# Editing an antibody Fv against a DUF732 protein

The target was a DUF732 domain-containing protein from Synechococcales.

Target sequence: MRSLRLGLAVVLGLATAFSGSSAIAASALLESVKQNPQVAKSLCAEFRKLNSQGVRSSSPQAIAMVARRQGISPSDAEIVITYVVGLHCPDVR

Starting Fv, with each chain numbered sequentially: VH: QVQLKQSGPGLVAPSQSLSITCTVSGFSLTDHDISWVRQPPGKGLEWLGVIYSKGFTNYNSALKSRLTISKDNSKSQVFLKMNSLQSEDTARYYCASQKVGGFGMDYWGQGTSVTVSA VL: DVLMTQSPLSLPVSLGDQASISCRSSQSLGPGAPFMNLEWYLQKPGQSPKLLIYKVSNRHSGVPNRFSGSGSGTDFTLKISRVEAEDLGVYYCFQAYLDEETFGGGTKLEIK

Predicted starting complex, target first:
Amino acid sequence: MRSLRLGLAVVLGLATAFSGSSAIAASALLESVKQNPQVAKSLCAEFRKLNSQGVRSSSPQAIAMVARRQGISPSDAEIVITYVVGLHCPDVR
Amino acid sequence: QVQLKQSGPGLVAPSQSLSITCTVSGFSLTDHDISWVRQPPGKGLEWLGVIYSKGFTNYNSALKSRLTISKDNSKSQVFLKMNSLQSEDTARYYCASQKVGGFGMDYWGQGTSVTVSA
Amino acid sequence: DVLMTQSPLSLPVSLGDQASISCRSSQSLGPGAPFMNLEWYLQKPGQSPKLLIYKVSNRHSGVPNRFSGSGSGTDFTLKISRVEAEDLGVYYCFQAYLDEETFGGGTKLEIK
């Protein structure tokens, strides 16, 4: 199908959802963030709250907290944090 | 197969310290977070804190000054210590696990009944 | 400091009835999926709590489909379409979205 070629990244995401790898989980979560700006805004507010408590969003503690809340691996959580901070809240430390 | 087994004293004098051990089997503490939850007699559940798989902790802010959660990954043991016990600390104390990458506290210990009395 | 308020405190039912349990948070628990970490637990008499629902609406493994969760923002509901005797006990909502995790006060589902 011609749309499947344009969706190779989507097909890979669908195929990895079938396999359940953590890289695929990060891809699905990032896609959700990209499609809903309110999700990014909410995460930025959470990261600013951590900053006000002296916790950097890139710290191992912040990564563990996000991983637990989202049900994802710490490596996936780090990817999500990096993306959101870089594109939506560069003031977050 | 998955099991959280709790041990510790049942009776504690006021102002003393509580120590409870949660011994886990069927999974590794490097792959799971462990929470502590208590329930006073006839009352609801109160979250106390969590130790993450990587060893970081987070506590109920009202109890933070009296709580320490620690673990020994090689012994599959998680420890709850609470200082300066008072009568209102009388409760059943539970440990519960959540798999890293999973959702919710899906395995619970049987609970340890702790009474604080003079 | 998130306050989780459940209603009713006691819910008497007949077997086969539909039951509806409400949970309200003092703060929004996020903008929507996948970030709303609202859970439901059942504690049967003399037992440890058991996970029923995670992420607002997802049933934990082995939970019958007569249980359903819904809600967003500050208002959440657990529904049981046909109450059975094994469903009796105390239901707790639980939020793990914010940095301090919090249980609701509980709702006792009991026979009329």

Every structure and binding outcome described here was computed rather than measured.

## Candidate 1

The heavy chain's CDR-H3 received two edits, G to D at position 101 and F to E at position 103. Heavy G101 had grazed target G71, I72 and S73, while heavy F103 had rested against target Q70 and G71. Put simply, the pair made predicted binding far weaker, and the starting design remained the incumbent, the best so far.

Heavy D101 lay against target I72, but heavy E103 found no lasting partner, and hydrogen bonds to target Q70 and the R68 backbone disappeared. Carboxylates are costly to strip of water, and this uncharged stretch probably offered little in return.

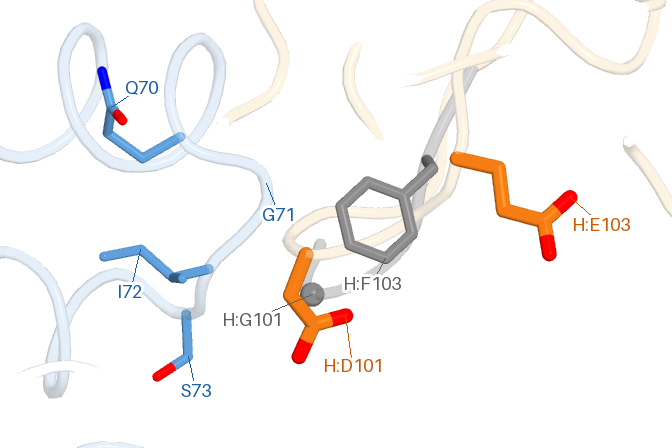
Heavy G to D at position 101 and F to E at position 103 beside target Q70 to S73, with old side chains gray, new ones orange and target residues blue. Throughout, dashed lines are the polar contacts of just the one model drawn; a bond that most other predictions lack is treated as absent in the text.

## Candidate 2

The heavy chain was altered by T to S at position 57 and G to L at position 101. Heavy T57 had brushed target Q61, and heavy G101 the target's G71 to S73 loop. The predicted grip was thereby greatly loosened, and the incumbent stayed.

The candidate could not be placed reliably on the target. CDR-H3 may have needed glycine's small size or flexibility, although neither edit was tested alone.

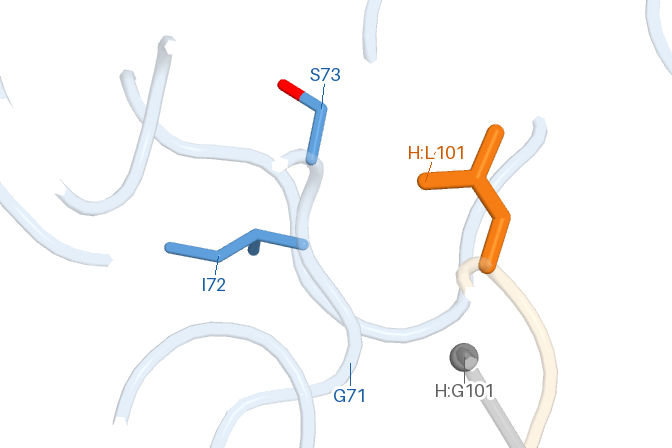
Heavy G to L at position 101, with target G71, I72 and S73.

## Candidate 3

The edits were heavy V to S at position 100 and light E to W at position 101. The valine had leaned on target P74, and the glutamate had formed a salt bridge with target R68. The outcome for predicted engagement was a large loss, so both were dropped.

No trustworthy binding arrangement emerged. Losing the nonpolar contact, replacing a charge partner with a bulky ring, or both could have been responsible.

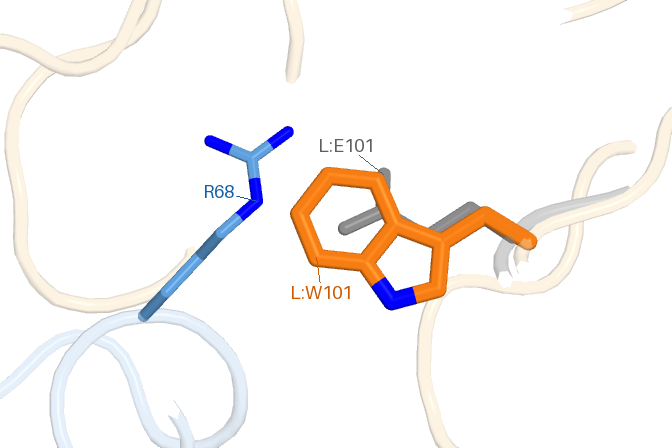
Light E to W at position 101 near target R68, with the candidate overlaid on the incumbent's pose.

## Candidate 4

The edit was heavy D to R at position 33, in CDR-H1, where the aspartate had made a salt bridge with target R68. Owing to this edit, the modelled complex weakened sharply, and the incumbent stood.

The candidate had no dependable placement. The likely reason was charge reversal, which put a long, positive side chain where target R68 had met a negative one.

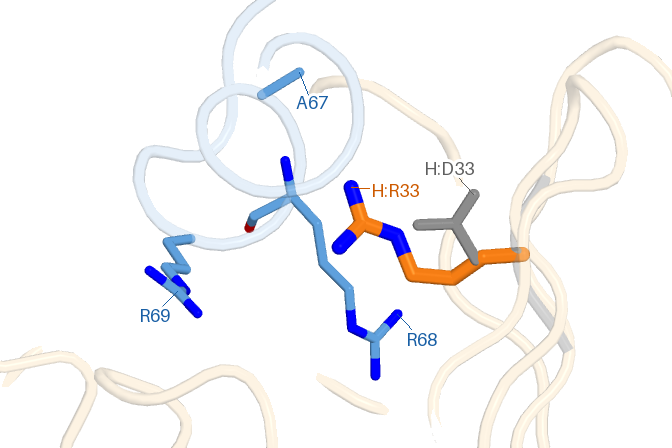
Heavy D to R at position 33, overlaid on the incumbent's pose, with target A67, R68 and R69.

## Candidate 5

Heavy Y to D at position 52 accompanied light F to I at position 35. The tyrosine had covered target A64, M65 and R68, and the phenylalanine target L29, V33, V39, L43 and Q70. The pair seemed to leave predicted affinity far lower and was discarded.

Heavy D52 only grazed target A64, while light I35 kept target V39 and Q70. Heavy V100 also lost target P74. The smaller side chains probably covered these largely nonpolar helical surfaces less well, though their shares of the loss could not be separated.

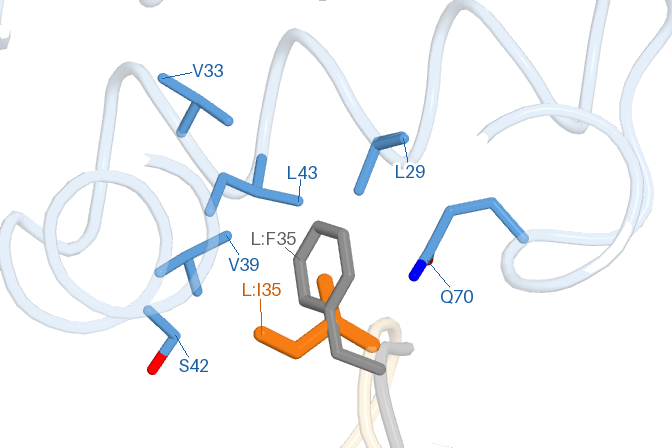
Light F to I at position 35, with target L29, V33, V39, L43 and Q70.

## Candidate 6

The heavy chain received S to T at position 35 and V to N at position 50. The serine had hydrogen-bonded to target R68, which the valine had scarcely reached. Put simply, the binder was predicted to stick about as before, and the incumbent remained.

Heavy T35 preserved the hydroxyl and its bond, and heavy N50 settled against target R68. Heavy Q98 lost its bond to that residue's backbone as light N37 gained one, so gains and losses may have cancelled.

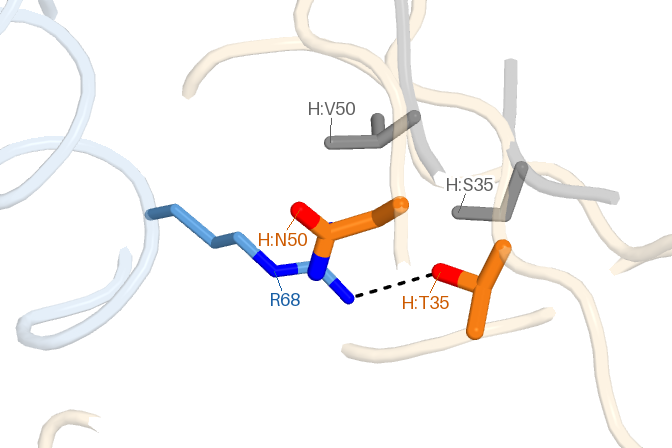
Heavy S to T at position 35 and V to N at position 50, with target R68.

## Candidate 7

The binder was altered by heavy F to H at position 103 and light P to K at position 34. The phenylalanine had contacted target Q70 and G71, and the proline target L29. The predicted grip was thereby tightened, and this candidate became the incumbent.

Heavy H103 kept a ring against target G71, while light K34 had no stable partner. Elsewhere, light Y97 came to rest on target E46. These contacts did not clearly explain the gain or single out either edit.

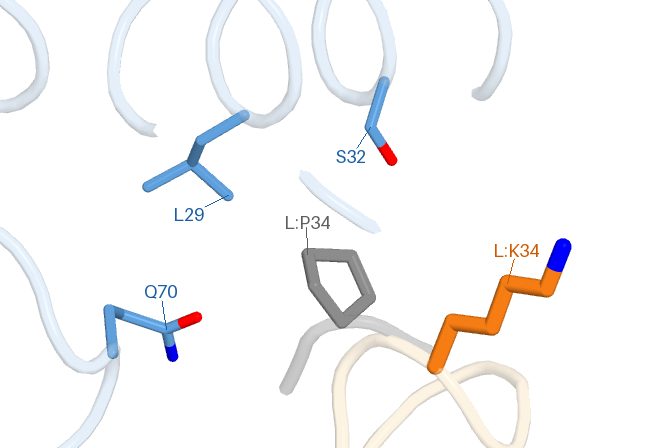
Light P to K at position 34, with target L29, S32 and Q70.

## Candidate 8

The edit was light G to F at position 32, a CDR-L1 site that had made no consistent contact. The outcome for computed engagement was an improvement, and the edit was carried forward.

Light F32 lay against target N36. In CDR-L3, light L98 gained packing against target F47 and R69 and a backbone hydrogen bond to target E46, although light P31 and N37 lost contacts. The ring probably helped by covering unused surface, and perhaps by shifting how the light chain sat.

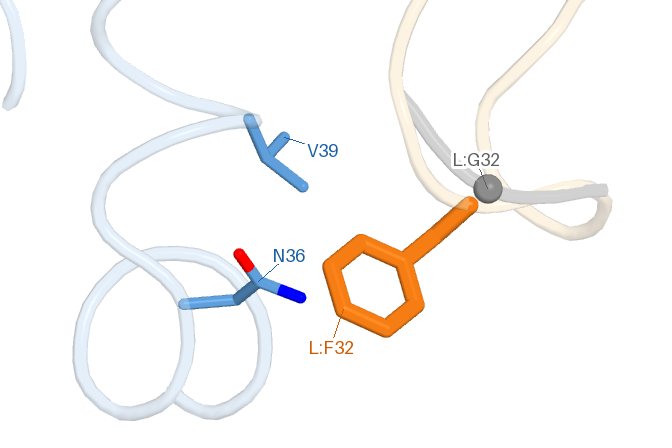
Light G to F at position 32, with target N36 and V39.

## Candidate 9

Heavy G to S at position 102 came with light Y to R at position 97. The glycine had skimmed target R68 and G71, and the tyrosine had rested on target E46. Owing to these edits, the modelled complex strengthened, giving a new incumbent.

Heavy S102 only brushed target G71, and light R97 target E46 and R69. However, light N37 and K55 gained hydrogen bonds to the target R69 backbone, and light P31 regained target V39. The benefit may have been indirect, possibly aided by positive charge near target E46, although no salt bridge formed there.

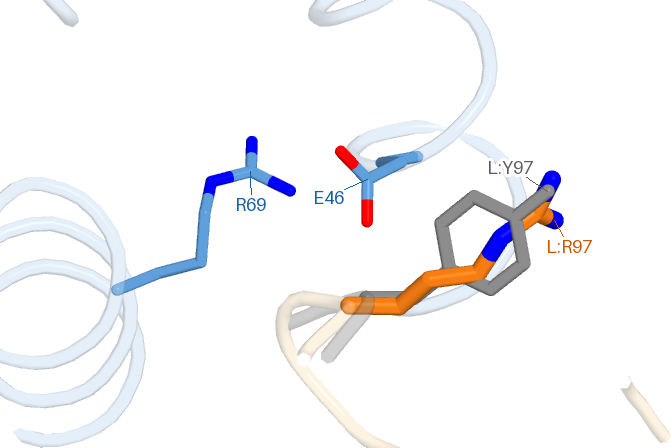
Light Y to R at position 97, with target E46 and R69.

## Candidate 10

The edit was light A to L at position 96, where alanine had just reached target R69. It seemed to leave predicted affinity about where it was and was not kept.

Light L96 pressed against target R69, but light N37 and K55 lost their bonds to that residue's backbone. The added packing apparently came at the price of hydrogen bonding.

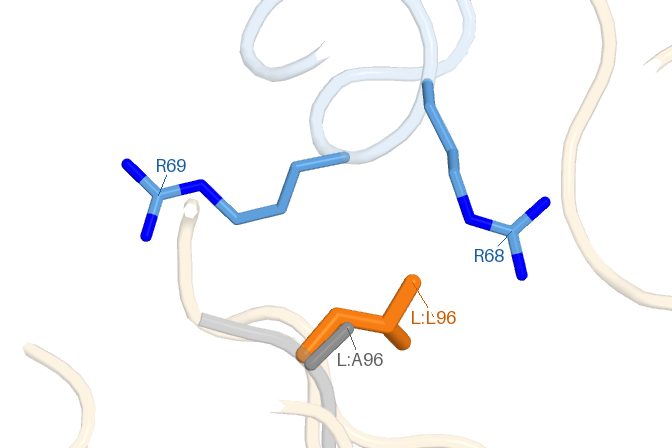
Light A to L at position 96, with target R68 and R69.

## Candidate 11

The edit was light K to I at position 34. In the incumbent, this lysine had faint contact with target S32 and Q70. Put simply, the binder was expected to hold about as tightly as before, so lysine stayed.

Light I34 met target A28 and made a backbone hydrogen bond to target Q70, while light P31 lost target Q38 and light F35 lost target L29. The loop seemed merely to redistribute its contacts.

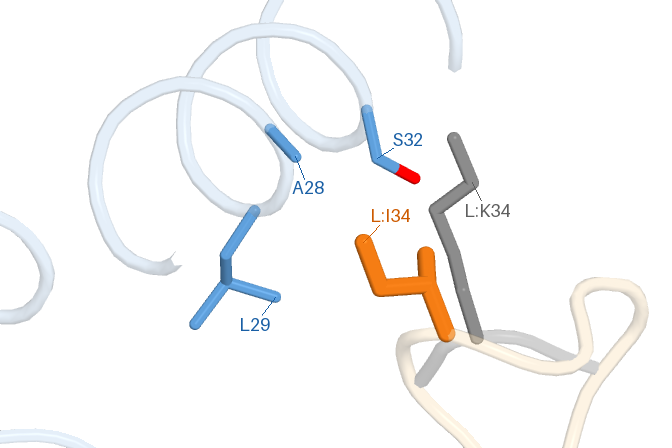
Light K to I at position 34 near target A28, L29 and S32, with the incumbent overlaid on the candidate's pose.

## Candidate 12

The light chain was altered by F to L at position 35 and A to L at position 96. The phenylalanine had lain against target L29, S32 and V39, and the alanine had grazed target R69. The modelled grip was kept roughly as it was, and so was the incumbent.

Light L35 contacted target V39 and L43, while light L96 only skimmed target R68 and R69. An aromatic ring thus appeared dispensable at light position 35. This cast suspicion on the heavy Y52 edit in candidate 5, although isoleucine branches differently from leucine and the surrounding loop had since changed.

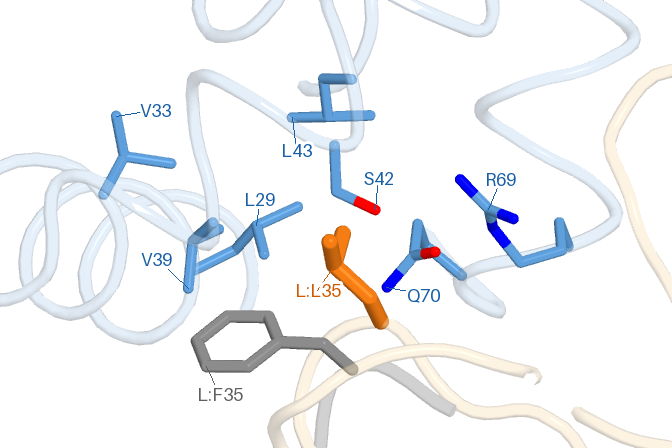
Light F to L at position 35, with target L29, V33, V39 and L43 among the residues drawn.

## Candidate 13

The edit was light K to Q at position 55, in CDR-L2. The lysine had hydrogen-bonded to the target R69 backbone and lain along target Q70. The outcome for predicted engagement was essentially no change, and the incumbent held.

Light Q55 lost the bond and hardly reached target Q70, suggesting that the lysine's contacts had contributed little overall.

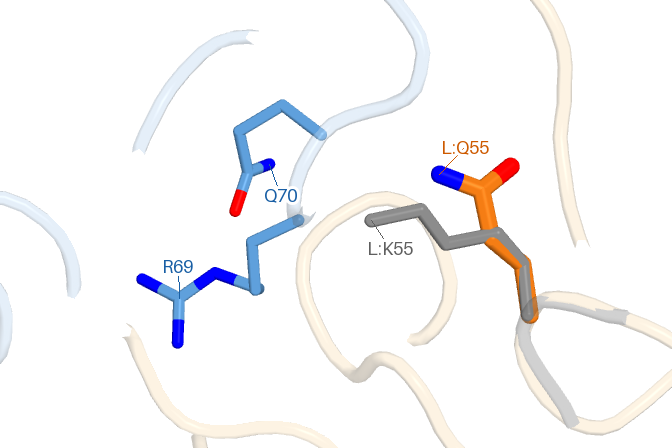
Light K to Q at position 55, with target R69 and Q70.

## Candidate 14

The light chain received F to G at position 32 and L to K at position 98. The phenylalanine had covered target N36 and V39. The leucine had nestled among target E46, F47, M65, V66 and R69, with a backbone hydrogen bond to E46. Owing to these edits, the computed complex weakened greatly, and neither was kept.

Light G32 merely brushed target N36, and light K98 target R69. A new salt bridge between light R97 and target E46 did not compensate. Undoing the edit of candidate 8 probably hurt, and lysine's charge likely suited the leucine's partly nonpolar niche poorly.

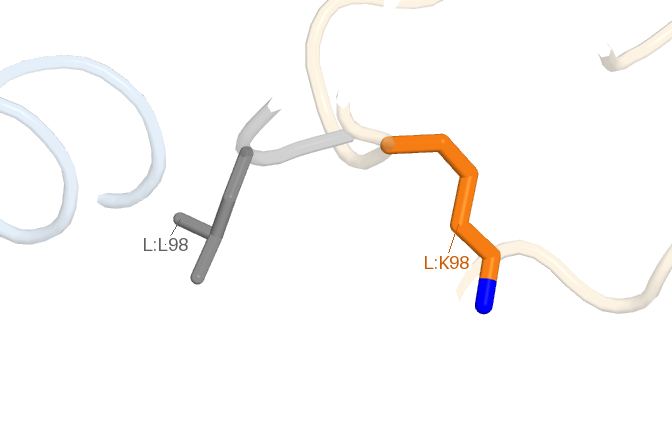
Light L to K at position 98, with the incumbent overlaid on the candidate's pose and no target residue near enough to draw.

## Candidate 15

The edit was heavy S to L at position 102, where serine had lightly touched target G71. It appeared to leave expected affinity about level, and the incumbent stayed.

Heavy L102 made the same glancing contact. The extra nonpolar bulk presumably found nothing to bury itself against.

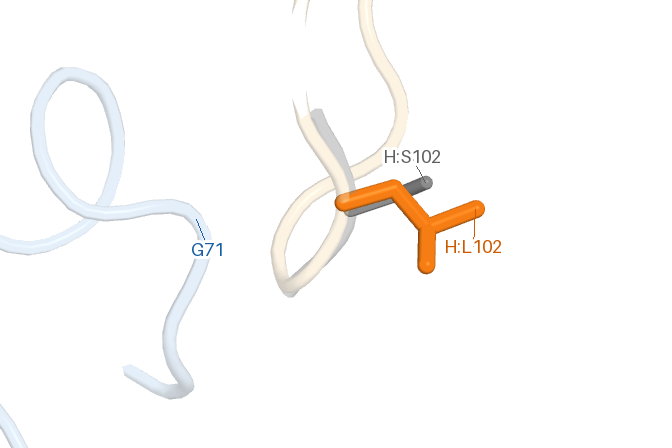
Heavy S to L at position 102, with target G71.

## Candidate 16

The edit was heavy F to S at position 56, in CDR-H2, where the ring had rested on target P60 and Q61. Put simply, predicted binding was about as tight as before, and the edit was not adopted.

Heavy S56 retained target Q61. Heavy T57 gained a backbone hydrogen bond to that residue and heavy K54 reached target P74, which may have offset the missing ring.

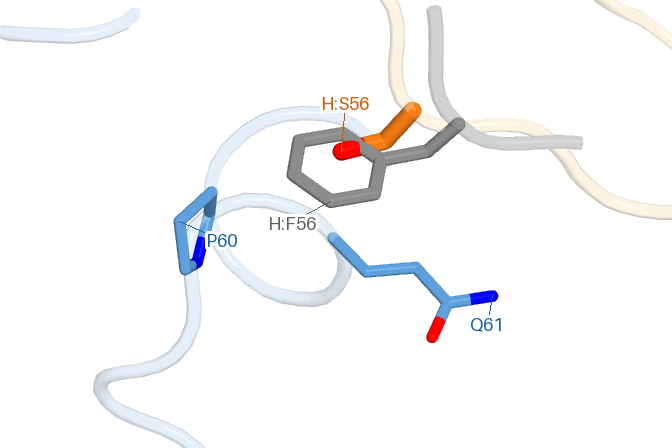
Heavy F to S at position 56, with target P60 and Q61.

## Candidate 17

The heavy chain was altered by D to T at position 33 and S to W at position 35. Both old residues had held target R68, by a salt bridge and a hydrogen bond respectively. The predicted grip was thereby severely loosened, leaving the incumbent in place.

No reliable complex was obtained. Threonine removed the charge, and tryptophan probably crowded a site that had accepted small hydroxyl side chains.

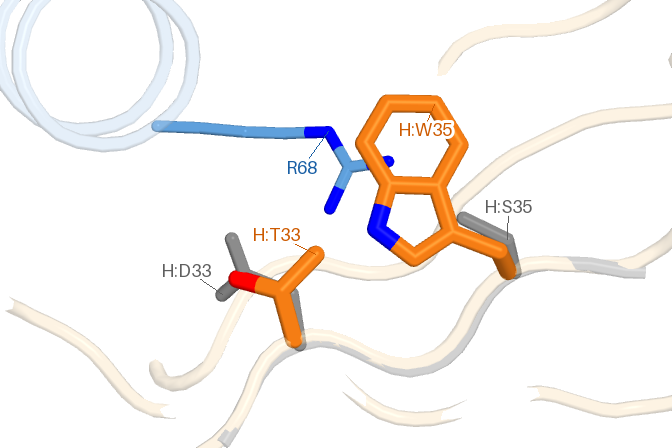
Heavy D to T at position 33 and S to W at position 35, overlaid on the incumbent's pose, with target R68.

## Candidate 18

Heavy D to A at position 33 was paired with light A to V at position 96. The aspartate had been salt-bridged to target R68, and the light-chain alanine had grazed target R69. The outcome for modelled engagement was a loss, and the incumbent remained.

Heavy A33 scarcely reached target R68, while light V96 leaned on target R69 and light E100 gained a salt bridge with target K49. Since leucine had been tolerated at light position 96, the missing aspartate was the likelier cause.

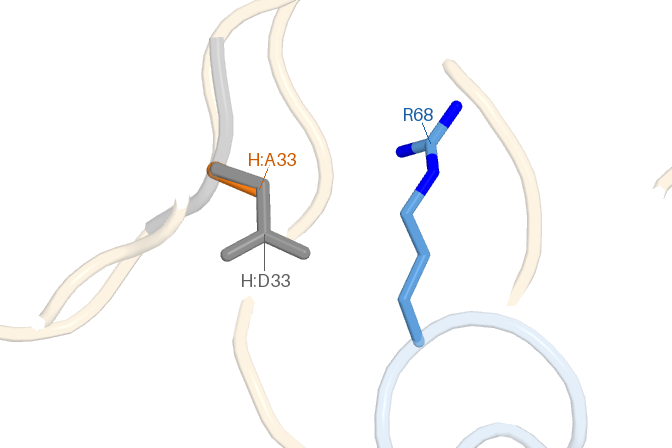
Heavy D to A at position 33, with target R68.

## What the predictions favored

The best design was candidate 9, predicted to bind far better than the start and modelled with a confident interface. It carried heavy G to S at position 102 and F to H at position 103, with light G to F at position 32, P to K at position 34 and Y to R at position 97.

Final sequence: VH: QVQLKQSGPGLVAPSQSLSITCTVSGFSLTDHDISWVRQPPGKGLEWLGVIYSKGFTNYNSALKSRLTISKDNSKSQVFLKMNSLQSEDTARYYCASQKVGSHGMDYWGQGTSVTVSA VL: DVLMTQSPLSLPVSLGDQASISCRSSQSLGPFAKFMNLEWYLQKPGQSPKLLIYKVSNRHSGVPNRFSGSGSGTDFTLKISRVEAEDLGVYYCFQARLDEETFGGGTKLEIK

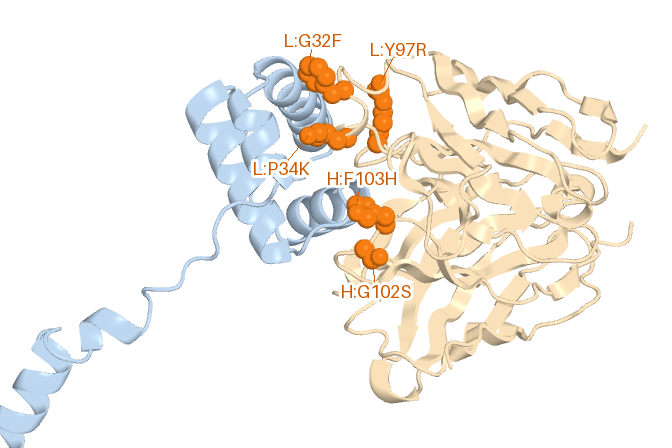
The whole final complex, with the target pale blue, the binder pale orange and side chains that differ from the start as orange spheres.

Above all, the predictions favored an acidic, polar cradle for target R68, formed by carboxylates at heavy 33 and light 101, a small hydroxyl side chain at heavy 35, and heavy Q98. Every candidate lacking heavy D33 fared worse. Around this centre, they favored a ring at light 32 against target N36 and V39, the only gain traced to a single edit. Paired edits also pointed, less certainly, to nonpolar packing by heavy Y52, heavy V100 and light L98, with phenylalanine or leucine at light 35.

Heavy 56 and 102 and light 34, 55 and 96 tolerated substitution, but added contacts there did not by themselves raise predicted affinity. The predictions argued against positive charge or great bulk beside target R68 and, on the evidence of paired edits, against replacing heavy G101 or placing charged side chains at heavy 52, heavy 103 or light 98.